Nanobody recognition of ribosomal protein uL16c

A surface that mixes lysine and arginine with tyrosine and isoleucine poses a double problem: a binder must cover rings and hydrocarbon while leaving charged groups with partners or water. Such a site, largely helical, lies on the large ribosomal subunit protein uL16c of Euglena longa.

Target sequence: MLKPKKTKFHKYHRGKIKGKIYDNVNFGEFALQSLEFGWITSKQIEAIRKVITRYSKKGGKLWIRIFPDKPITFRPAETRMGSGKGNVEYWVAVIKPGKIICEISGIPNSISKYCLKIAGYKLPVKTKILYKN

Starting nanobody: QVQLVESGGGLAKPGGSLRLSCVATGTSFRILIAGWYRQAPGKDRELVAEIFADGSTDYADSVKGRFTISRDDAKNAVYLQMSDLKSEDTAVYYCNIGVFYLDSYSDDPGEYWGQGTRVTVSS

A model of the two together, with the target as the first chain:
């Protein structure tokens, strides 16, 4: 399961840009791009990997372009004095519109369309399929 | 190994109809995605319509409302019903099929193209 080995909490900078980002296909021939803001869990990332691996058994390659670096915590209500941190329950990647989620290569074009469509169904955000030039 | 047999092309009058068929034959496969492409003289090949295993479809803007793609998985067949034909629909039409082989030795995807069937729309 993809997650960081240790955590670092970062404050969000005041006044920083929200909204769409500009991202490019860097590694593969086809890519899956998010159209929405969302949180994508490590479990959902593994679901994408399983889908694409099934259809890329010989010679296909997959690049995951997101990393679940945000911890989601649970705090017992009764016990905390002065502490702000609870136990990490799971990890998410924070996704903005325009972020490329994954890229693939070495898979026939029609099959690439199919597997990325199915991978998109595993995600909590609307997506579209991109082609490298 | 999958082989495609295309049929249904020919000459039509403007406003007429044709139905293209593409039948895939071979051993132990499932059609994941199928589509029809066309290539007019002097132009690049373009997607006309495609249909996925879940039944969802996509169409080129130029054919929406006039063409309908469908599939029959029992026959491993894909159809393009073309209605209200226009002269700009004149082209060679190609079937494209992405399959998944079901045998335990080669659970591999494959992509296949038909040889093309000519559609001519003229008065």
């Amino acid at each position: 399961m993809l997650k960081p080995k240790k955590t670092k909490f970062h404050k969000y900078h005041r006044g920083k840009i929200k909204g769409k980002i500009y991202d490019n296909v860097n590694f593969g021939e086809f890519a899956l791009q998010s159209l929405e803001f969302g949180w994508i869990t490590s479990k959902q990332i593994e679901a994408i990997r399983k889908v694409i691996t099934r259809y890329s058994k010989k010679g296909g390659k997959l690049w995951i372009r997101i990393f679940p670096d945000k911890p989601i915590t649970f705090r017992p209500a009764e016990t905390r004095m002065g502490s702000g941190k609870g136990n990490v329950e799971y990890w998410v990647a924070v996704i903005k519109p325009g972020k490329i989620i994954c890229e693939i290569s070495g898979i026939p074009n029609s099959i690439s369309k199919y597997c990325l469509k199915i991978a998109g169904y595993k995600l909590p955000v609307k997506t579209k399929i991109l082609y490298k030039n | 190994q999958v082989q495609l047999v295309e049929s249904g092309g020919g000459l039509a009058k403007p406003g007429g109809s044709l139905r293209l068929s593409c039948v895939a034959t071979g051993t132990s496969f499932r059609i994941l995605i199928a589509g029809w492409y066309r290539q007019a003289p002097g132009k690049d090949r373009e997607l006309v319509a495609e249909i996925f295993a879940d039944g969802s479809t996509d169409y080129a803007d130029s054919v929406k409302g006039r063409f309908t793609i469908s599939r029959d998985d029992a026959k491993n067949a894909v159809y393009l019903q073309m209605s209200d034909l226009k002269s700009e629909d004149t082209a060679v039409y190609y079937c494209n099929i992405g399959v998944f082989y079901l045998d335990s030795y080669s659970d591999d995807p494959g992509e296949y193209w038909g040889q093309g069937t000519r559609v001519t729309v003229s008065s």

All structures and binding outcomes here come from computational prediction, not experiment. Numbering runs sequentially along each chain rather than by an antibody scheme. Each candidate carries mutations in the nanobody and is compared with the incumbent, the best design so far.

1. The mutation p.Arg30Leu removes a CDR1 charge lying near the like-charged target Arg54. Predicted affinity is lower. Leucine finds no lasting partner, and the contacts do not explain why relieving an apparent repulsion fails to help.

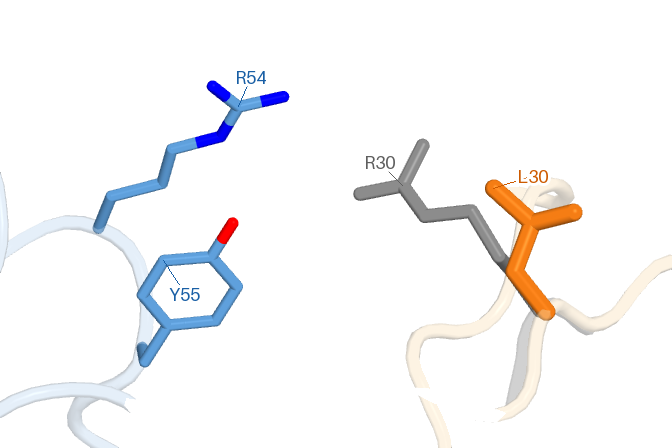
The p.Arg30Leu site with target Arg54 and Tyr55, showing the old side chain in gray, the new in orange and target residues in blue. Each close-up shows one of several predicted models, with close polar atoms joined by dashes; the text goes by what most predictions agree on, which may be fewer bonds.

2. In p.Phe52Trp + p.Asp107Tyr, the original CDR2 phenylalanine rests against target Tyr114 and Lys117, while the CDR3 aspartate grazes target Lys57. The pair is predicted to destabilize the complex greatly. No reliable binding geometry emerges. The larger ring at 52 may not fit, but either mutation could be responsible.

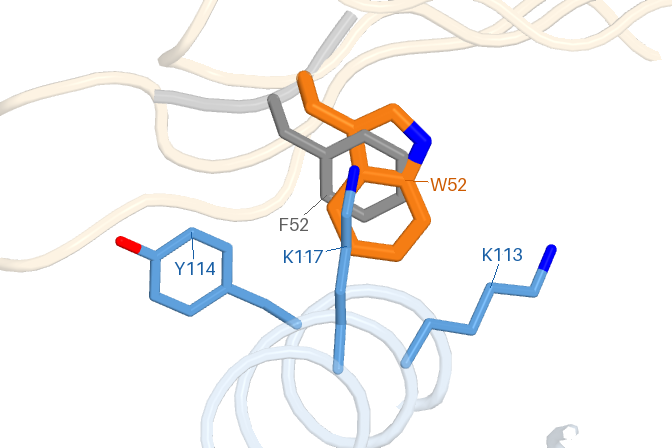
The p.Phe52Trp site with target Lys113, Tyr114 and Lys117.

3. Next, p.Pro109Gly + p.Glu111Arg alters CDR3, where proline touches target Ile111 and glutamate lies against target Pro108 and Ser110, hydrogen bonding to the serine's side chain and backbone. This candidate is a far poorer predicted binder, with no trustworthy placement. Glycine may loosen the loop, and arginine cannot accept hydrogen bonds as a carboxylate does.

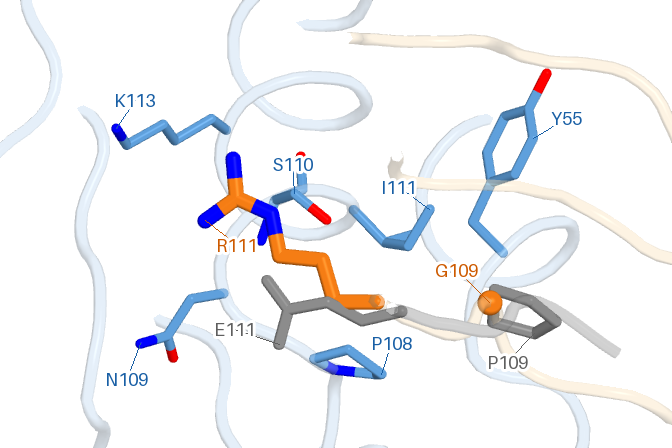
The p.Pro109Gly + p.Glu111Arg candidate overlaid on the incumbent's pose, with target Tyr55, Pro108, Asn109, Ser110, Ile111 and Lys113.

4. The candidate p.Ile33Ala + p.Asp54Glu changes a CDR1 isoleucine touching target Ser110, Lys113 and Tyr114, and a CDR2 aspartate hydrogen bonded to target Tyr121. Predicted affinity rises, and this becomes the incumbent. Ala33 touches only Ser110, while Glu54 keeps the hydrogen bond and adds packing against target Ile118 and Tyr121. Binder Phe52 now reaches target Lys113, and binder Ala53 target Tyr114. Less bulk and longer reach may together seat CDR2 more closely.

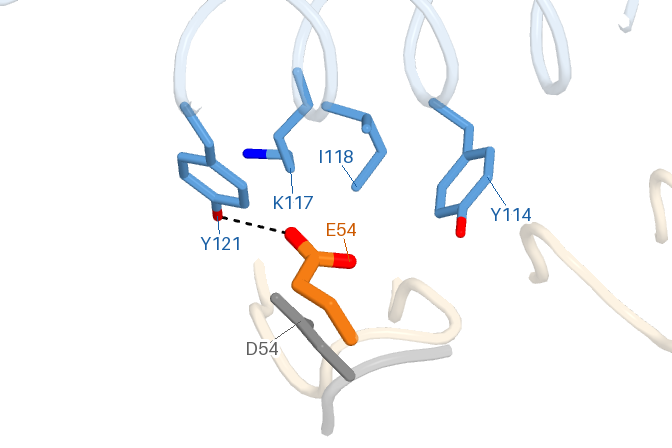
The p.Asp54Glu site with target Tyr114, Lys117, Ile118 and Tyr121.

5. With p.Asp58Ser + p.Glu111Ala, two acids go: one skims target Lys117, and the other hydrogen bonds to target Ser110. The change is predicted to weaken binding sharply. Ser58 has no persistent contact, and Ala111 only brushes target Pro108 and Ser110. The lost hydrogen bonds are a likely cause, although reduced attraction to a basic surface may contribute.

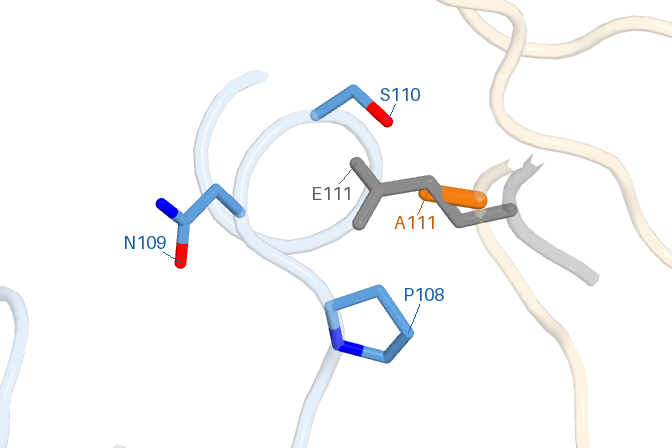
The p.Glu111Ala site with target Pro108, Asn109 and Ser110.

6. The pair p.Leu32Arg + p.Ser104Pro replaces a CDR1 leucine lying against target Tyr55 and Tyr114, and a CDR3 serine with no regular partner. Predicted affinity falls steeply, and the complex has no dependable arrangement. Either a charge among the rings or a proline-constrained loop could account for this.

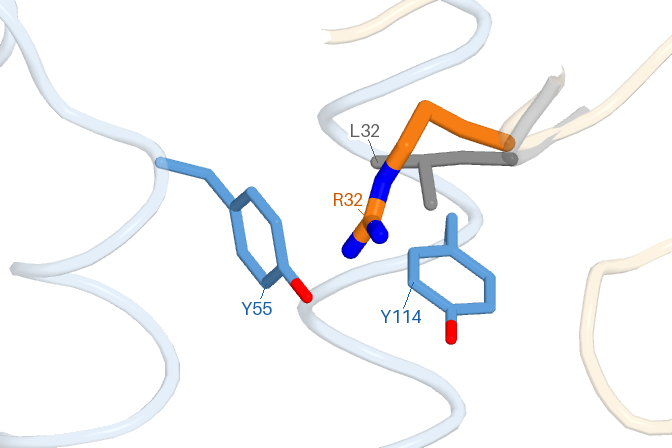
The p.Leu32Arg site overlaid on the incumbent's pose, with target Tyr55 and Tyr114.

7. Alone, p.Leu32Arg replaces the same leucine between target Tyr55 and Tyr114. The complex is again predicted to be strongly destabilized, and its geometry is uncertain. Arginine therefore suffices without the proline, probably because a long, charged side chain suits this compact nonpolar space badly.

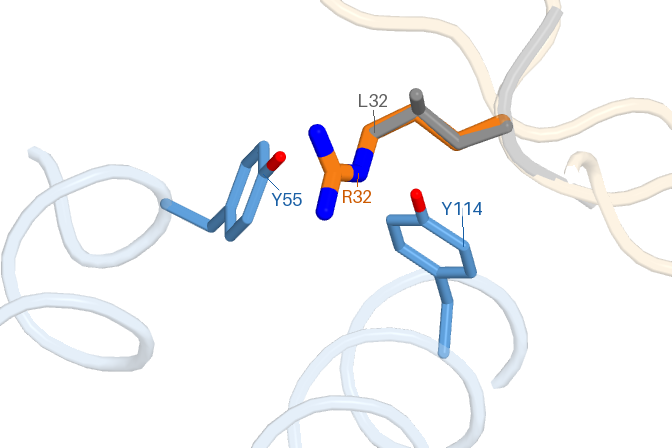
The lone p.Leu32Arg mutation overlaid on the incumbent's pose, with target Tyr55 and Tyr114.

8. In p.Leu32Val + p.Asp107Ile, that leucine shortens and the aspartate at the edge of target Lys57 turns nonpolar. The result is a poorer predicted binder. Val32 keeps target Tyr114 but loses target Tyr55. Ile107 meets target Arg54 and Tyr55, and binder Phe100 gains target Ile111 and Tyr114. These additions may not make up for valine's shorter reach or the missing charge.

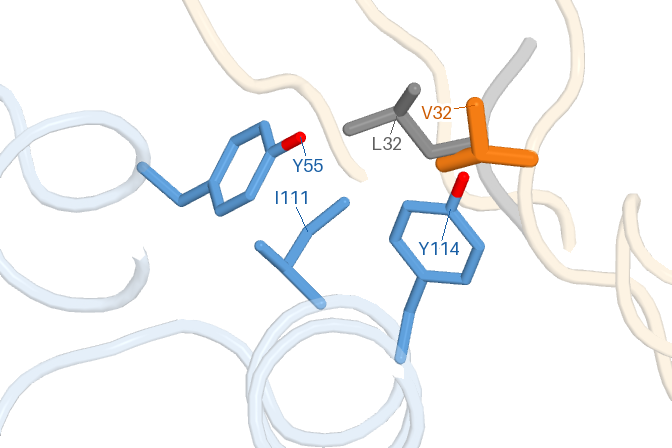
The p.Leu32Val site with target Tyr55, Ile111 and Tyr114.

9. The CDR2 pair p.Ala53Arg + p.Ser56Trp enlarges an alanine touching target Tyr114 and a serine now only brushing target Lys117 and Tyr121. It is predicted to stabilize the complex, and both mutations carry forward. Arg53 retains the Tyr114 contact, and Trp56 spreads over target Lys117, Ile118 and Tyr121. Binder Glu54 leaves Ile118 and Tyr121 to lie against and hydrogen bond with Tyr114. Broader coverage of the helix plausibly helps, though neither mutation is tested alone.

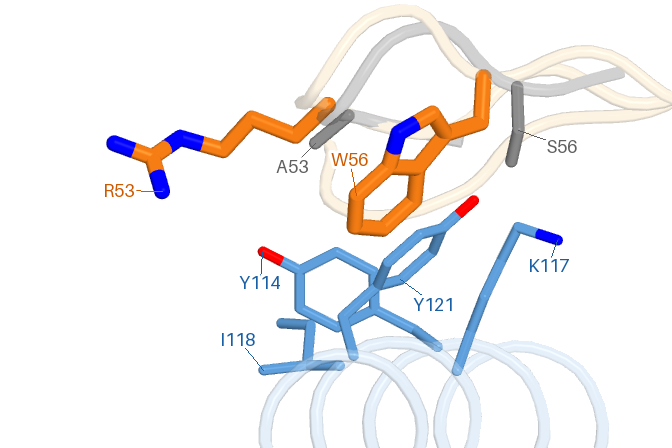
The p.Ala53Arg + p.Ser56Trp sites with target Tyr114, Lys117, Ile118 and Tyr121.

10. In p.Asp107Leu + p.Pro109Ala, the original aspartate skirts target Lys57 and Lys58, and the proline contacts target Pro108 and Ile111. Predicted affinity is essentially unchanged, so the incumbent stays. Leu107 grazes target Arg54 and Lys57, and Ala109 retains Ile111. Neither the acid nor the proline ring appears essential.

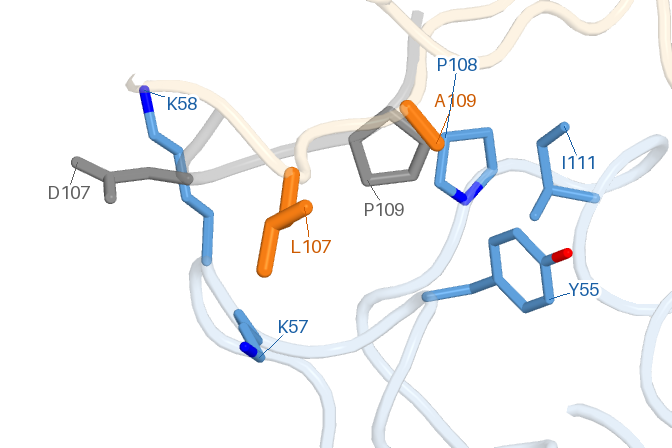
The p.Asp107Leu + p.Pro109Ala sites with target Tyr55, Lys57, Lys58, Pro108 and Ile111.

11. The candidate p.Leu32Trp + p.Phe100Trp enlarges two residues that share target Tyr55, with the leucine also touching target Ile111 and Tyr114. It is predicted to weaken binding severely. No convincing complex forms, perhaps because one or both indoles overcrowd the patch.

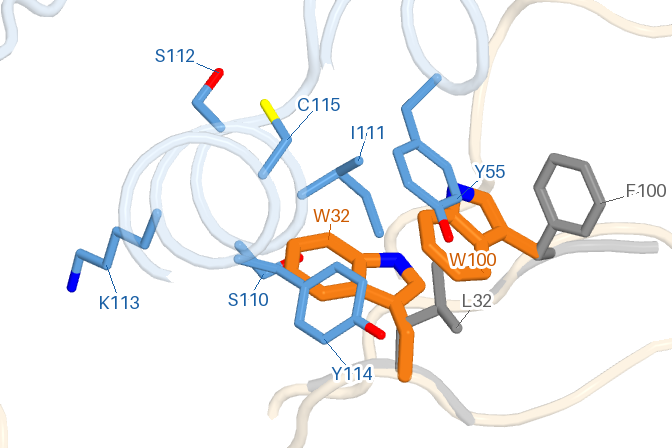
The p.Leu32Trp + p.Phe100Trp candidate overlaid on the incumbent's pose, with target Tyr55 and Ser110 through Cys115.

12. The single mutation p.Pro109Val replaces the proline beside target Pro108 and Ile111. This is a better predicted binder and the new incumbent. Valine keeps both neighbors and adds target Tyr55, while binder Asp107 settles against target Lys57. The branched side chain probably fills this nonpolar corner more completely.

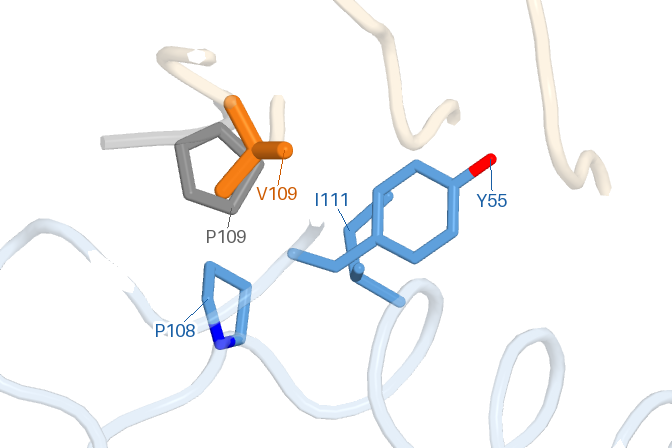
The p.Pro109Val site with target Tyr55, Pro108 and Ile111.

13. With p.Ile97Leu, a CDR3 residue in marginal contact with target Ser110 becomes its isomer. Predicted affinity holds about level, and the mutation is not retained. Leucine is equally peripheral, so the shape change probably matters little to the target.

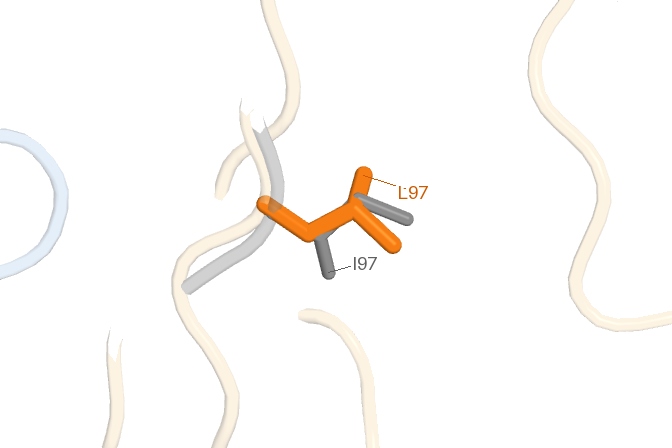
The p.Ile97Leu site, with no target residue near enough to be drawn.

14. In p.Trp56Arg, the indole covering target Lys117, Ile118 and Tyr121 gives way to a cation. The mutation is predicted to destabilize the complex. Arginine still touches Lys117 and Tyr121, hydrogen bonding to the latter, but loses Ile118. Binder Glu54 parts from target Tyr114, and binder Asp58 loses the salt bridge it makes with Lys117 in the incumbent. Positive charge beside that lysine may unsettle the network.

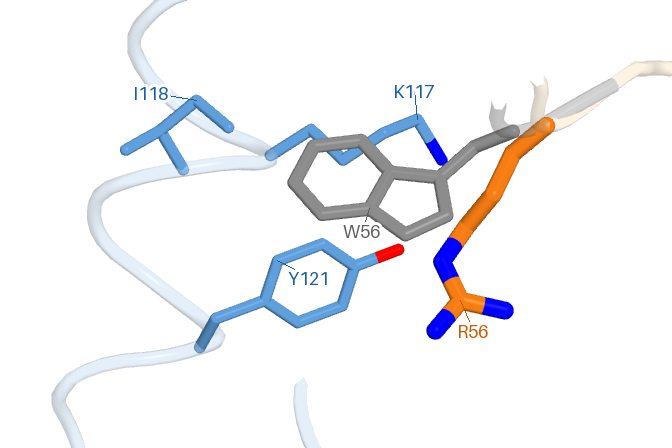
The p.Trp56Arg site with target Lys117, Ile118 and Tyr121.

15. The pair p.Glu54Asp + p.Asp58Glu swaps the lengths of the acids engaging target Tyr114 and Lys117, respectively. Predicted affinity drops. Asp54 touches target Ile118 instead, and Glu58 has no stable partner. Binder Phe52 loses Lys117, and binder Trp56 loses target Ile118 and Tyr121. With charge conserved, carboxylate placement is the likely issue.

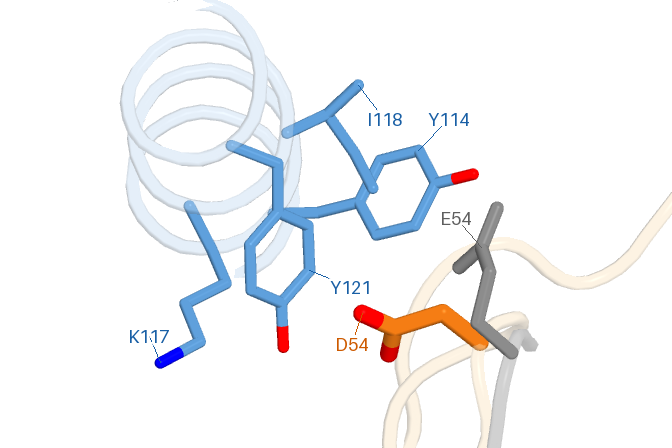
The p.Glu54Asp site with target Tyr114, Lys117, Ile118 and Tyr121.

16. In p.Trp56Ser + p.Phe100Ile, two rings are replaced, one spanning target Lys117, Ile118 and Tyr121, the other against target Tyr55. Predicted binding is comparable, and the incumbent remains. Ser56 makes only glancing contact, but Ile100 retains Tyr55, and binder Glu54 returns from target Tyr114 to Ile118 and a hydrogen bond with Tyr121. That shift, or the isoleucine, may offset the missing indole.

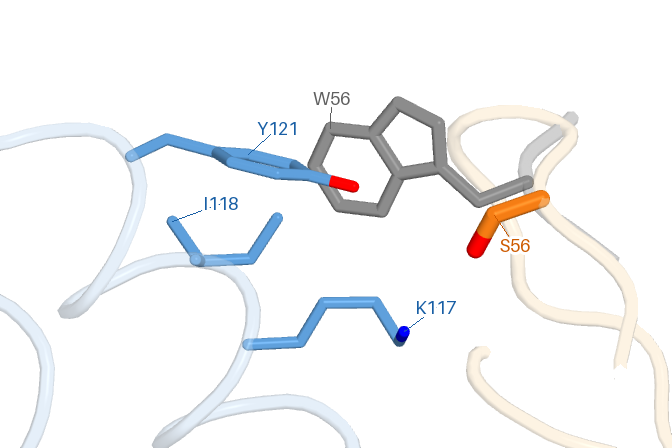
The p.Trp56Ser site with target Lys117, Ile118 and Tyr121.

17. The candidate p.Glu54Leu + p.Gly98Gln replaces the glutamate bonded to target Tyr114 and a CDR3 glycine just touching target Ser110 and Ile111. Predicted affinity is much lower, and no credible binding mode is found. Leucine's side chain cannot hydrogen bond, and glutamine may crowd the space glycine leaves. Their effects cannot be separated.

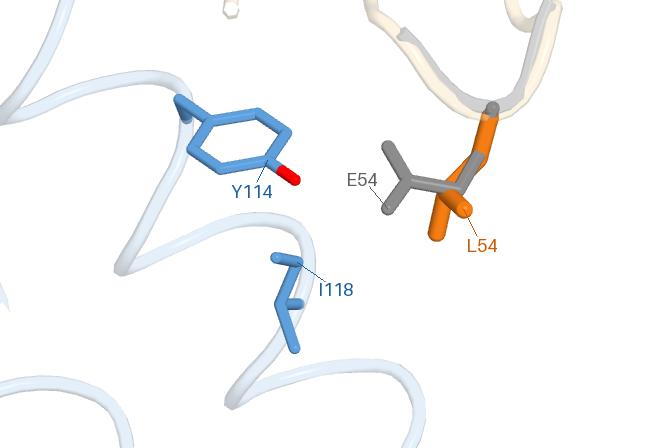
The p.Glu54Leu site overlaid on the incumbent's pose, with target Tyr114 and Ile118.

18. The mutation p.Glu111Tyr replaces the glutamate that rests against target Pro108 and hydrogen bonds to target Ser110. It is predicted to weaken binding greatly. Tyrosine keeps Pro108 but loses the hydrogen bonds. Elsewhere, binder Leu32, Tyr37 and Asp58 lose target Ile111, Lys113 and Lys117, respectively. The carboxylate seems to position the wider interface, consistent with the arginine and alanine candidates.

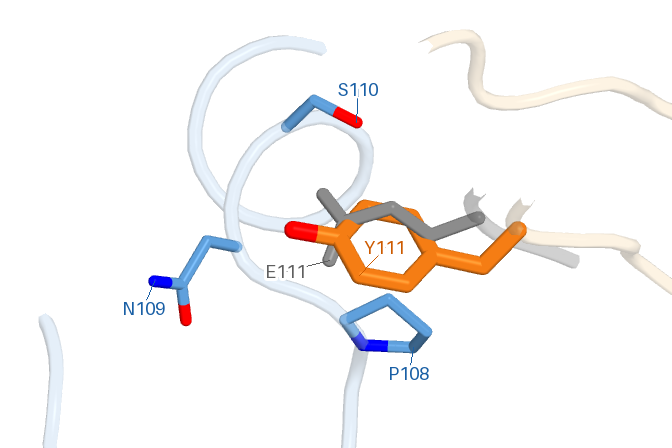
The p.Glu111Tyr site with target Pro108, Asn109 and Ser110.

The best design is candidate 12, carrying p.Ile33Ala + p.Ala53Arg + p.Asp54Glu + p.Ser56Trp + p.Pro109Val. It is a far better predicted binder than the starting nanobody, and its interface is modelled with confidence.

Final nanobody: QVQLVESGGGLAKPGGSLRLSCVATGTSFRILAAGWYRQAPGKDRELVAEIFREGWTDYADSVKGRFTISRDDAKNAVYLQMSDLKSEDTAVYYCNIGVFYLDSYSDDVGEYWGQGTRVTVSS

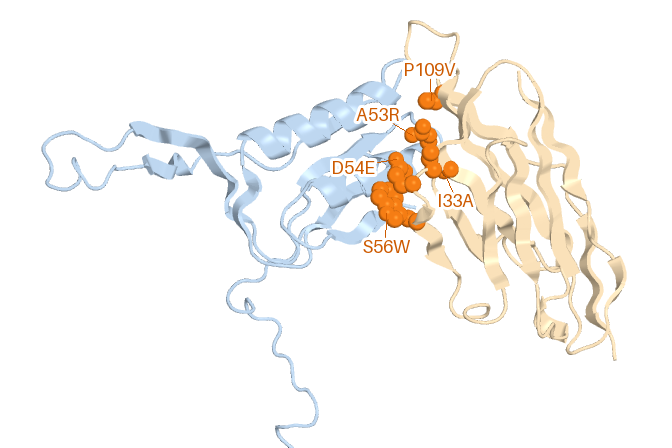
The final complex, with the target pale blue, the binder pale orange and side chains that differ from the start as orange spheres.

The predictions favor moderately sized nonpolar side chains over target Tyr55, Ile111 and Tyr114: leucine at binder position 32, valine at 109, and phenylalanine or possibly isoleucine at 100. Binder Phe52 covers target Lys113, Tyr114 and Lys117, with a small residue at 33. Binder Trp56 suits target Ile118 and Tyr121 but appears replaceable.

Around this core, the predictions favor well-placed acids, most clearly binder Glu111 at target Ser110. Binder Glu54 bonds to a target tyrosine, while binder Glu50, Asp58, Asp107 and Asp108 pair with target Lys113, Lys117, Lys57 and Lys58, respectively. Framework Tyr37 also hydrogen bonds to Lys113, though Glu50, Asp108 and Tyr37 are never varied.

The predictions argue against arginine at binder positions 32 or 56, leucine at 30, and replacing Glu111. From paired mutations only, they also caution against tryptophan at 32, 52 or 100 and against exchanging the acid lengths at 54 and 58.